# Reading a nanobody interface on a VapC ribonuclease

An arginine projects from a helix in the middle of this site on a VapC toxin family PIN domain ribonuclease. On one side of it lies a loop carrying an aspartate, and on the other a hydrophobic patch rich in methionine.

Target sequence: MIVLDASALVEAITDLGDRGQQVREVMMGDGDWAMPAHGPTEVANALRGLRLARLTTDAEFHGQLALLQRMELVLFPVSPLLGRVADLAMNAAAYDAAYLALGEVLEARVLTIDRKLATVPGAHADVHVVPVG

Starting nanobody: EVQLVESGGGLVQPGGSLRLSCAASGFTLLEYFMYWVRQAPGKGLEWVSYIQPFSDSTKYPDSVKGRFTISRDNAKNTLYLQMNSLRPEDTAVYYCAKEDFSKSGGSIDYRGQGTLVTVSS

This is the structural model for those sequences.
Amino acid sequence: MIVLDASALVEAITDLGDRGQQVREVMMGDGDWAMPAHGPTEVANALRGLRLARLTTDAEFHGQLALLQRMELVLFPVSPLLGRVADLAMNAAAYDAAYLALGEVLEARVLTIDRKLATVPGAHADVHVVPVG
Amino acid sequence: EVQLVESGGGLVQPGGSLRLSCAASGFTLLEYFMYWVRQAPGKGLEWVSYIQPFSDSTKYPDSVKGRFTISRDNAKNTLYLQMNSLRPEDTAVYYCAKEDFSKSGGSIDYRGQGTLVTVSS
Repeated sequence: MIVLDASALVEAITDLGDRGQQVREVMMGDGDWAMPAHGPTEVANALRGLRLARLTTDAEFHGQLALLQRMELVLFPVSPLLGRVADLAMNAAAYDAAYLALGEVLEARVLTIDRKLATVPGAHADVHVVPVG
Repeated sequence: EVQLVESGGGLVQPGGSLRLSCAASGFTLLEYFMYWVRQAPGKGLEWVSYIQPFSDSTKYPDSVKGRFTISRDNAKNTLYLQMNSLRPEDTAVYYCAKEDFSKSGGSIDYRGQGTLVTVSS
């Protein structure tokens, strides 16, 4: 099981950067994909942002949402994570802290393309940052 | 049932051109990352192109960039690889593949038999 950070999943779905293929390979090498329950909404909002910036077309945007919708994600309630989110509050935004907290609870690595997630003081999650390729 | 049927391989001289086709059934090509991969004699699989779902965006490794072009005909549910300026090192069995990363335990599916491309004088 791995915890998918929204940044990694956006990269995997859109392939707009140079790491999408590598993220997808890591995902396919694991049995289960976990996110906090807000994760799909955060991804959808990022996809919307790319469309508004004209980095994707209408067809691409709707196709990417359809792909997200058919993904077999294991979603976890956020309320049980809020204690750890509070403990990390001085060092991470709540969205980021929820992924780290979930990684700790599940004893699962957190897959991300964002190096900042690997350097959060007080976090105990095993963070896998996909390198620039 | 997912089926991938490659065709269009053959013997061609160095500098020649060839167009491969992959007829797909049991799924919609547009919805998946679709690949061309090849296996040279005595070597492992090497990806040579892919096309994104719901997009005309394509990627190539440096070894074929500028010489190979992947395309998709959605009406025919058929994937193509246009290969130009062929070299002896392009000699391989070529497969089309469907990448299904939408579920856990997903993989690149190489269900076709492949098509042999031989580049020789």

All structures and outcomes here were computed rather than measured, with each mutation's effect inferred from the predicted interface. Numbering runs sequentially along each chain and follows no antibody scheme.

In the starting model, target Arg24 formed a salt bridge with binder Glu99, while binder Phe101 covered the hydrophobic patch. Binder Tyr50 and Lys59 engaged target Asp15. Each variant below mutated the binder and was compared with the parent sequence, meaning the best design up to that point.

## CDR3 and the Asp15 loop

F101L+S104P gave a better predicted binder and became the parent sequence. In CDR3, Leu101 kept the phenylalanine's contacts with target Ile13, Arg24, Met27, Met28 and Leu67, but not those with Ala12, Trp33 and Met71. Pro104 traded serine's hydrogen bond to the target Gly31 backbone for packing against Gly31, Asp32 and Trp33. Leucine may have fitted more comfortably, or proline may have stiffened the loop.

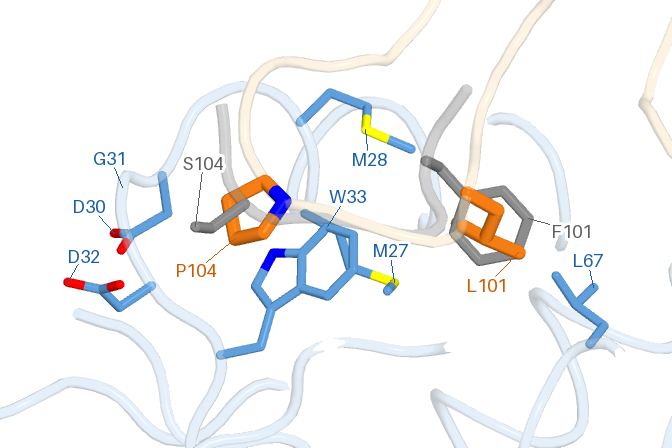
F101L+S104P near target Met27, Met28, Gly31, Asp32 and Trp33, with old side chains gray, new ones orange and target residues blue. Each close-up shows one of several predicted models, with close polar atoms joined by dashes; a bond that most other predictions lack is treated as absent in the text.

E31N+Y50E ranked far lower, and the nanobody could not be placed reliably. Binder Glu31 in CDR1 had only grazed target Arg70, whereas Tyr50 in CDR2 had hydrogen-bonded to target Asp15 and rested against Asp15 and Gln21. The likelier cause was Glu50, which would replace a hydrogen-bond donor with a negative charge beside an aspartate.

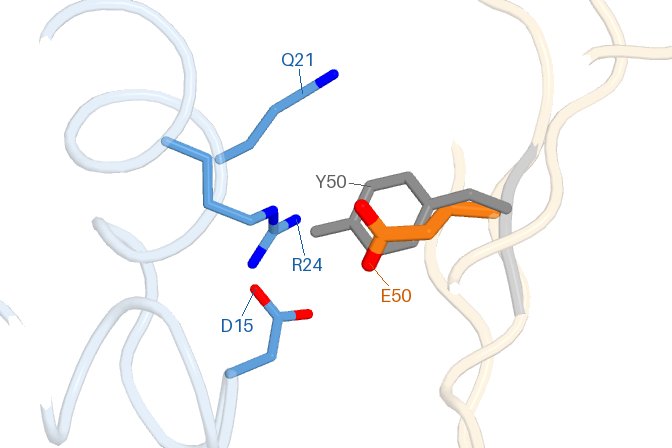
Y50E overlaid on the parent's pose, beside target Asp15, Gln21 and Arg24.

K103V+P104Q was computed to be unfavorable. Binder Lys103 had lain against target Glu72, while the shorter valine merely brushed target Trp33. Gln104 gained a hydrogen bond to the Glu72 backbone but lost proline's contact with Trp33. The new bond apparently did not repay the combined loss of a rigid residue and a positive charge near an acidic one.

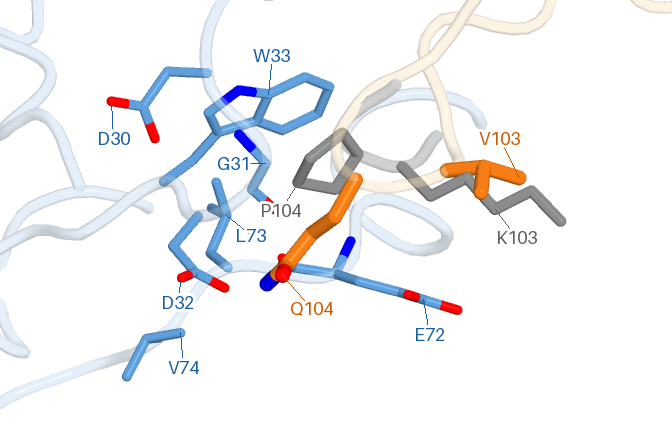
K103V+P104Q with target Gly31, Asp32, Trp33 and Glu72.

Y50L+S102Q made a far poorer predicted binder, with no dependable binding geometry. Leucine could not supply Tyr50's hydrogen bond to target Asp15. Binder Ser102 had touched target Arg70 and paired backbone to backbone with Glu72, an arrangement that a long glutamine might have disturbed. Either mutation could have been responsible.

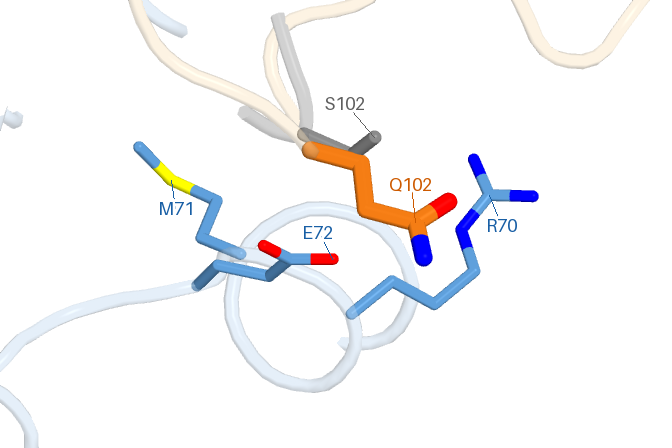
S102Q with target Arg70, Met71 and Glu72.

## The Glu60 edge and the center of the site

S57K+S107G ranked higher, and both mutations were carried forward. Ser57 in CDR2 had made no consistent contact, but lysine reached target Leu16 and formed a salt bridge with target Glu60. A long aliphatic stem ending in a positive charge suits such a pair of neighbors. Binder position 107 only skimmed target Met28 before and after, and binder Gln52 lost a hydrogen bond to the target Thr14 backbone. The lysine offered the more visible explanation, though glycine may have helped CDR3 settle.

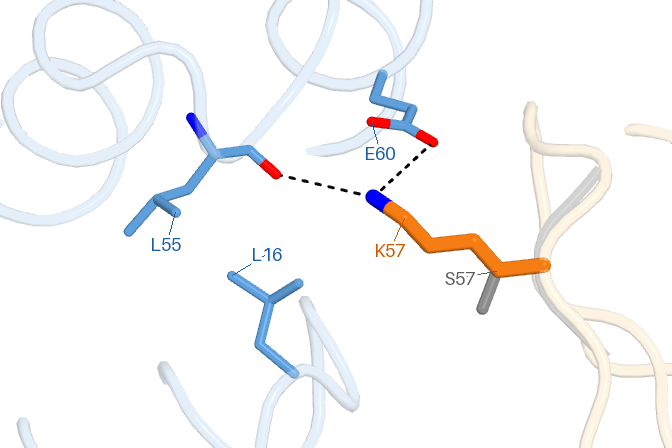
S57K with target Leu16, Leu55 and Glu60.

Y35L+L101E was computed to be strongly unfavorable and yielded no trustworthy complex. Tyr35 in CDR1 had hydrogen-bonded to target Arg24, which a leucine side chain cannot do. Leu101 had sat among target Ala12, Ile13, Arg24, Met27, Met28 and Leu67. Burying a carboxylate in those mostly nonpolar surroundings was probably costly, even with an arginine nearby.

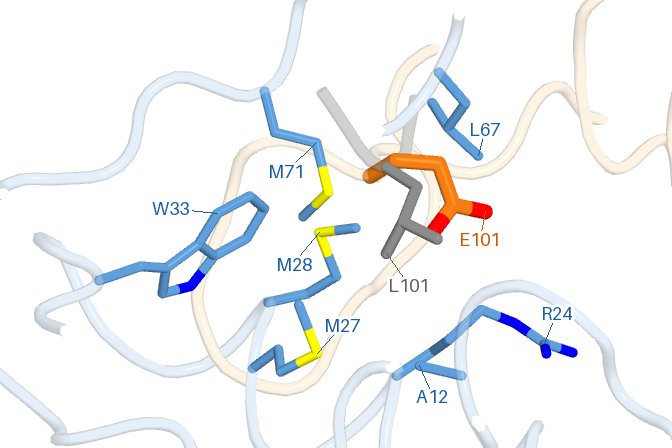
L101E overlaid on the parent's pose, among target Arg24, Met27, Met28 and Leu67.

With E31D+S55P, the design ranked far lower and its placement became uncertain. The first mutation kept the charge at a position that scarcely reached target Arg70. The second removed the CDR2 serine that had hydrogen-bonded to target Glu60. Proline has neither a hydroxyl nor a backbone NH and can distort a turn, making it the stronger suspect.

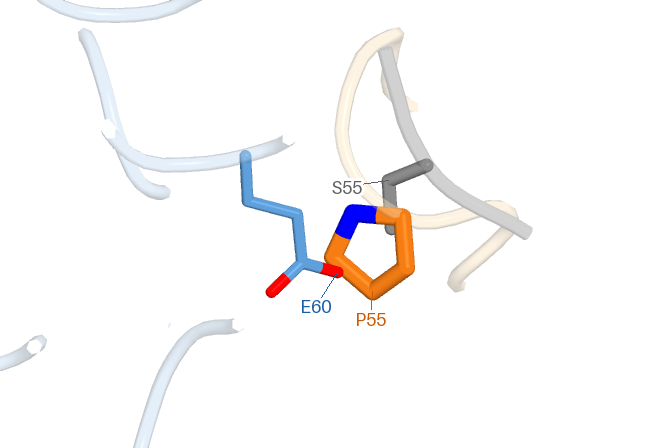
S55P beside target Glu60.

Y50E+K103Y was a far poorer predicted binder, again without a reliable model of the complex. Glu50 would have faced the like charge of target Asp15, while Tyr103 removed the positive side chain lying against target Glu72. Seeing Y50E fare badly with a different partner strengthened the case against an acid there.

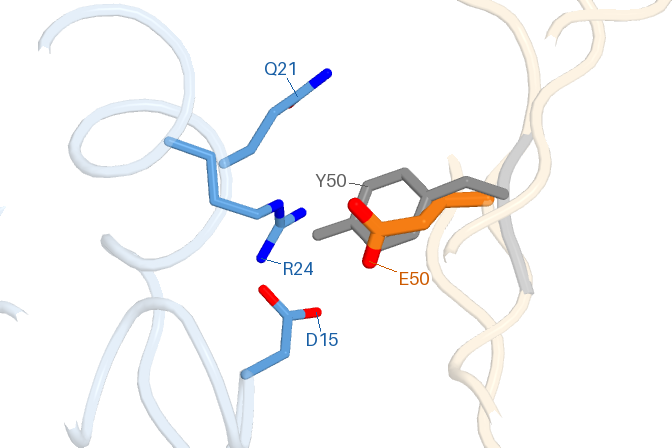
Y50E superimposed on the parent's pose, with target Asp15, Gln21 and Arg24.

## Around Arg24 and Glu72

F33Y+S102T was computed to be favorable and became the new parent sequence. Tyr33 in CDR1 kept the ring's packing against target Asp15 and Arg24, and added hydrogen bonds to Arg24 and the backbones of Ala12 and Ile13. Thr102 preserved the backbone pairing with target Glu72 and extended its packing from Arg70 to Leu67 and Met71.

Elsewhere, binder Gln52 regained its bond to target Thr14, and target Glu72 gained a salt bridge with binder Lys103 and contact with Pro104. Both mutations plausibly helped, adding a hydroxyl beside polar groups and a methyl beside nonpolar ones.

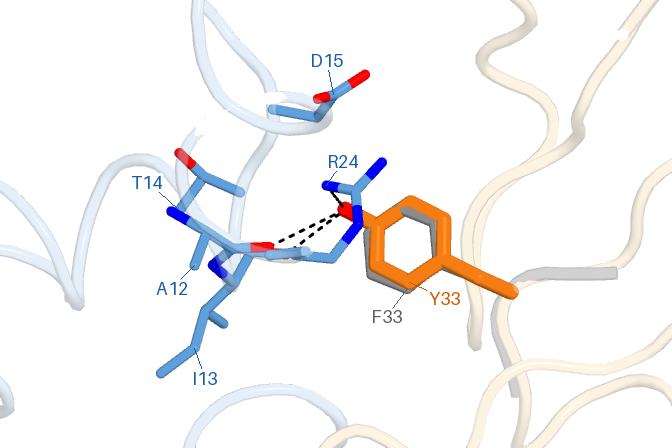
F33Y with target Ala12, Ile13, Asp15 and Arg24.

Y32L+E99D ranked lower. Binder position 32 had no stable target contact with either side chain. In CDR3, Asp99 still touched target Met28 but lost glutamate's packing and salt bridge with Arg24, suggesting that the charge needed the extra methylene to reach. Target Gln21 also switched its hydrogen bond from the binder's framework Trp47 to Tyr35.

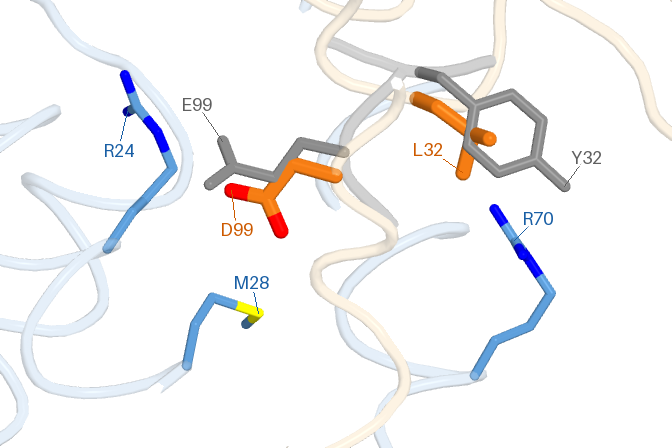
Y32L+E99D with target Arg24, Met28 and Arg70.

L101D+K103V produced a far poorer predicted binder that found no convincing position on the target. Aspartate put a short, charged side chain where leucine had packed against target Ile13, Arg24, Met28 and Leu67. Valine could not maintain Lys103's salt bridge to target Glu72. The result echoed L101E, although neither acid was tested alone.

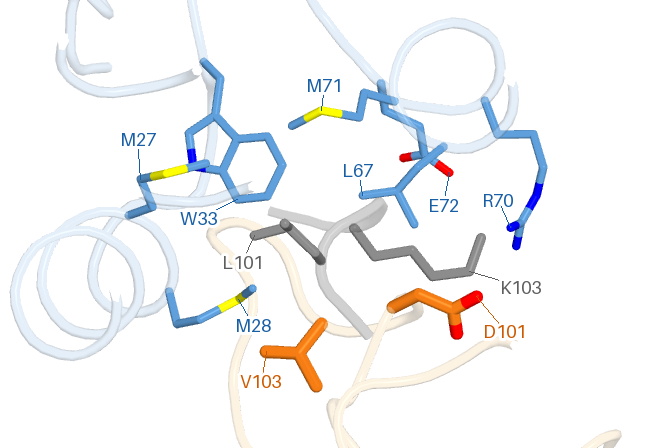
L101D+K103V overlaid on the parent's pose, near target Met28, Leu67, Met71 and Glu72.

Y50E+K103Y, applied to the updated parent sequence, was again computed to be strongly unfavorable and left the binding mode unresolved. This time it removed a salt bridge to target Glu72 along with Tyr50's bond to target Asp15. The contacts gained with Tyr33 and Thr102 evidently could not compensate.

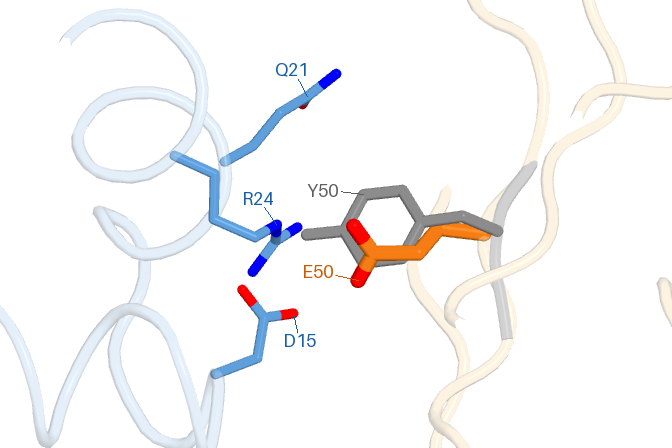
Y50E placed on the parent's pose, next to target Asp15, Gln21 and Arg24.

T102S+G107S, which restored two starting residues, ranked lower. Ser102 kept the backbone bond to target Glu72 but lost threonine's packing against Leu67 and Met71. The Lys103 salt bridge and Pro104 contact with Glu72 also disappeared, although binder Glu31 gained a backbone hydrogen bond to target Arg70. Position 107 stayed marginal, so the contacts pointed toward threonine's methyl group without proving its role.

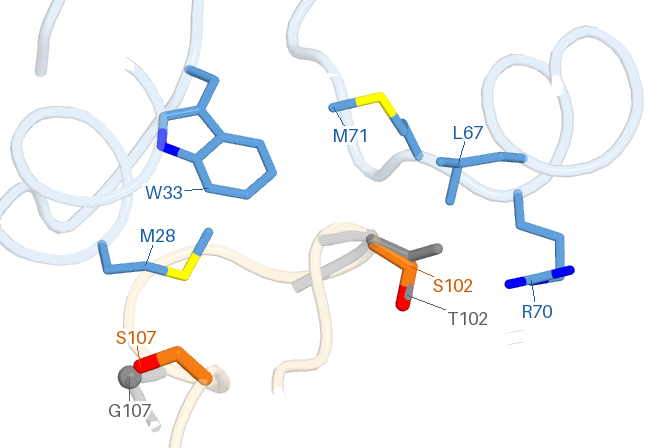
T102S+G107S with target Met28, Leu67, Arg70 and Met71.

Y33F+Y50T was a poorer predicted binder. Phe33 lacked tyrosine's hydrogen bonds to target Ala12, Ile13 and Arg24, and Thr50 no longer engaged Asp15 or Gln21. Binder Lys59 lost its hold on Asp15 as well, and these binder residues leaned against target Leu16 instead. The penalty was milder than in variants carrying Glu50 or Leu50, perhaps because a small, neutral, polar residue allowed this alternative arrangement.

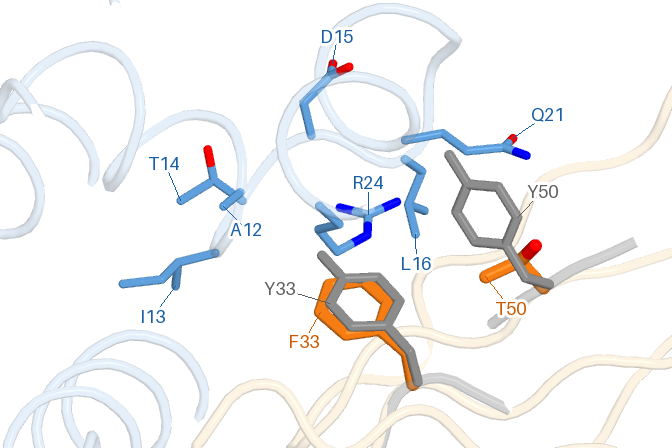
Y33F+Y50T with target Ala12, Ile13, Asp15, Leu16, Gln21 and Arg24.

## The hydrophobic patch and its flanks

F54T+L101F ranked far lower. Thr54 in CDR2 still touched target Gly63, and Phe101 added target Ala12, Met27 and Met71 to leucine's contacts. However, binder Tyr33 lost its packing against target Asp15, as did Glu99 against Arg24, and binder Lys59 exchanged its bond to target Gly17 for a salt bridge with Asp18. The larger ring may have displaced its neighbors, or threonine may have covered the flat surface at Gly63 less well. A wider spread of contacts did not guarantee a better result.

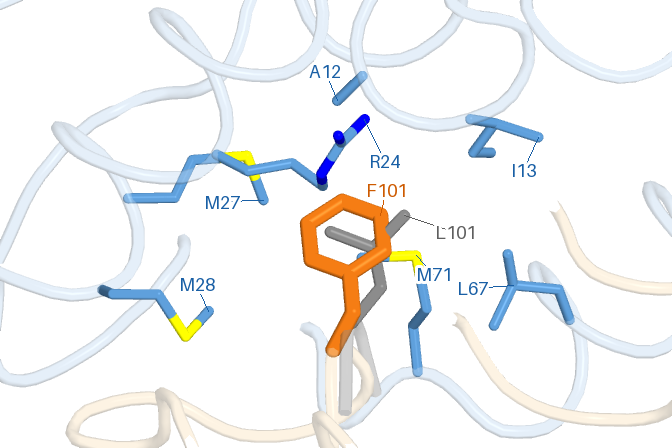
L101F among target Ala12, Ile13, Arg24, Met27, Met28, Leu67 and Met71.

Y35P+K57N was computed to be highly unfavorable, and no credible docked structure emerged. Binder Lys57 had touched target Leu16, hydrogen-bonded to the Leu55 backbone and paired with Glu60, roles for which asparagine lacks the reach and charge. Pro35 removed the tyrosine that bonded to target Arg24 and may also have disrupted a strand of the nanobody fold.

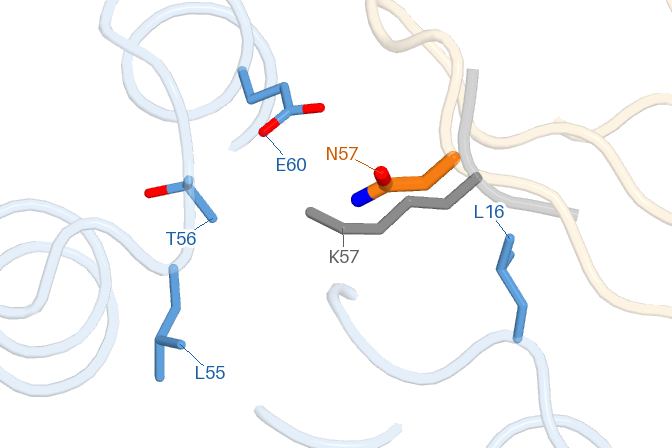
K57N with target Leu16, Leu55, Thr56 and Glu60.

T102V+G105S gave a far poorer predicted binder. Val102 kept the backbone bond to target Glu72 yet lost contact with Leu67 and Met71, which its threonine-like shape did not readily explain. Ser105 lost glycine's backbone pairing with target Asp30, possibly because the loop needed a conformation that favors glycine. Binder Lys103 also lost its salt bridge to Glu72, and Tyr33 its bond to target Ala12.

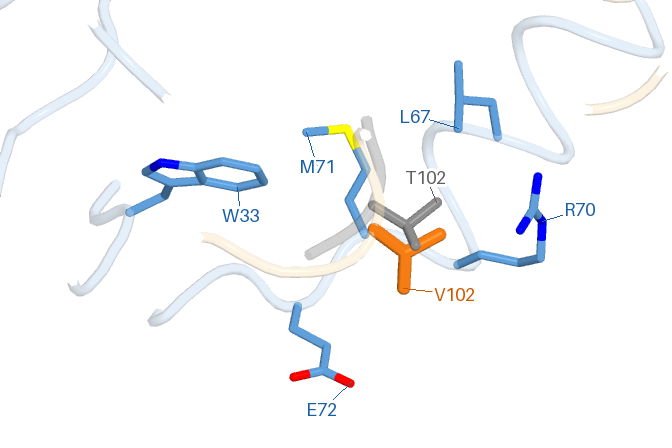
T102V with target Leu67, Arg70, Met71 and Glu72.

## The whole interface

The highest-ranked design carried F33Y+S57K+F101L+S102T+S104P+S107G. It was a far better predicted binder than the start, with a confidently modelled interface.

Final sequence: EVQLVESGGGLVQPGGSLRLSCAASGFTLLEYYMYWVRQAPGKGLEWVSYIQPFSDKTKYPDSVKGRFTISRDNAKNTLYLQMNSLRPEDTAVYYCAKEDLTKPGGGIDYRGQGTLVTVSS

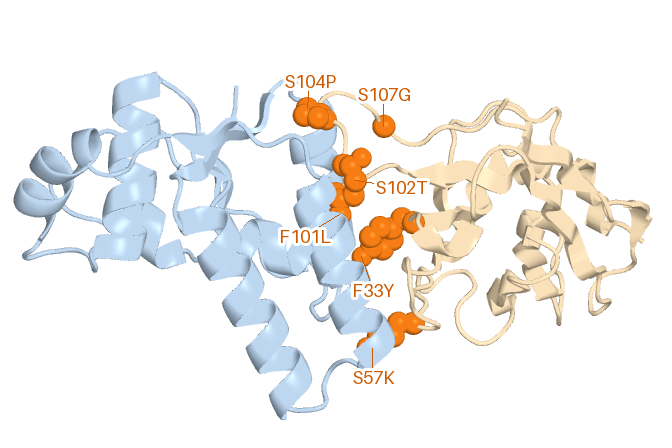
The final complex, with the target pale blue, the binder pale orange and side chains that differ from the start as orange spheres.

Because mutations came in pairs, the preferences at single positions remain inferences. At the center, the predictions favored a polar network around target Arg24, with binder Tyr33 and Tyr35 supplying hydrogen bonds and Glu99 an acid long enough to reach. Next to it, they favored binder Tyr50 and Lys59 against target Asp15.

On the hydrophobic patch, the preferred binder residues were a medium-sized aliphatic Leu101 and a compact Thr102. Pro104 and Gly105 followed the target stretch from Asp30 to Trp33, and Phe54 covered target Gly63. The acidic edges suited donors and positive charges, with binder Ser55 and Lys57 at target Glu60 and binder Lys103 at target Glu72.

The predictions argued against acids at binder positions 50 and 101, prolines at 35 and 55, and side chains too short to maintain the salt bridges at 57, 99 and 103.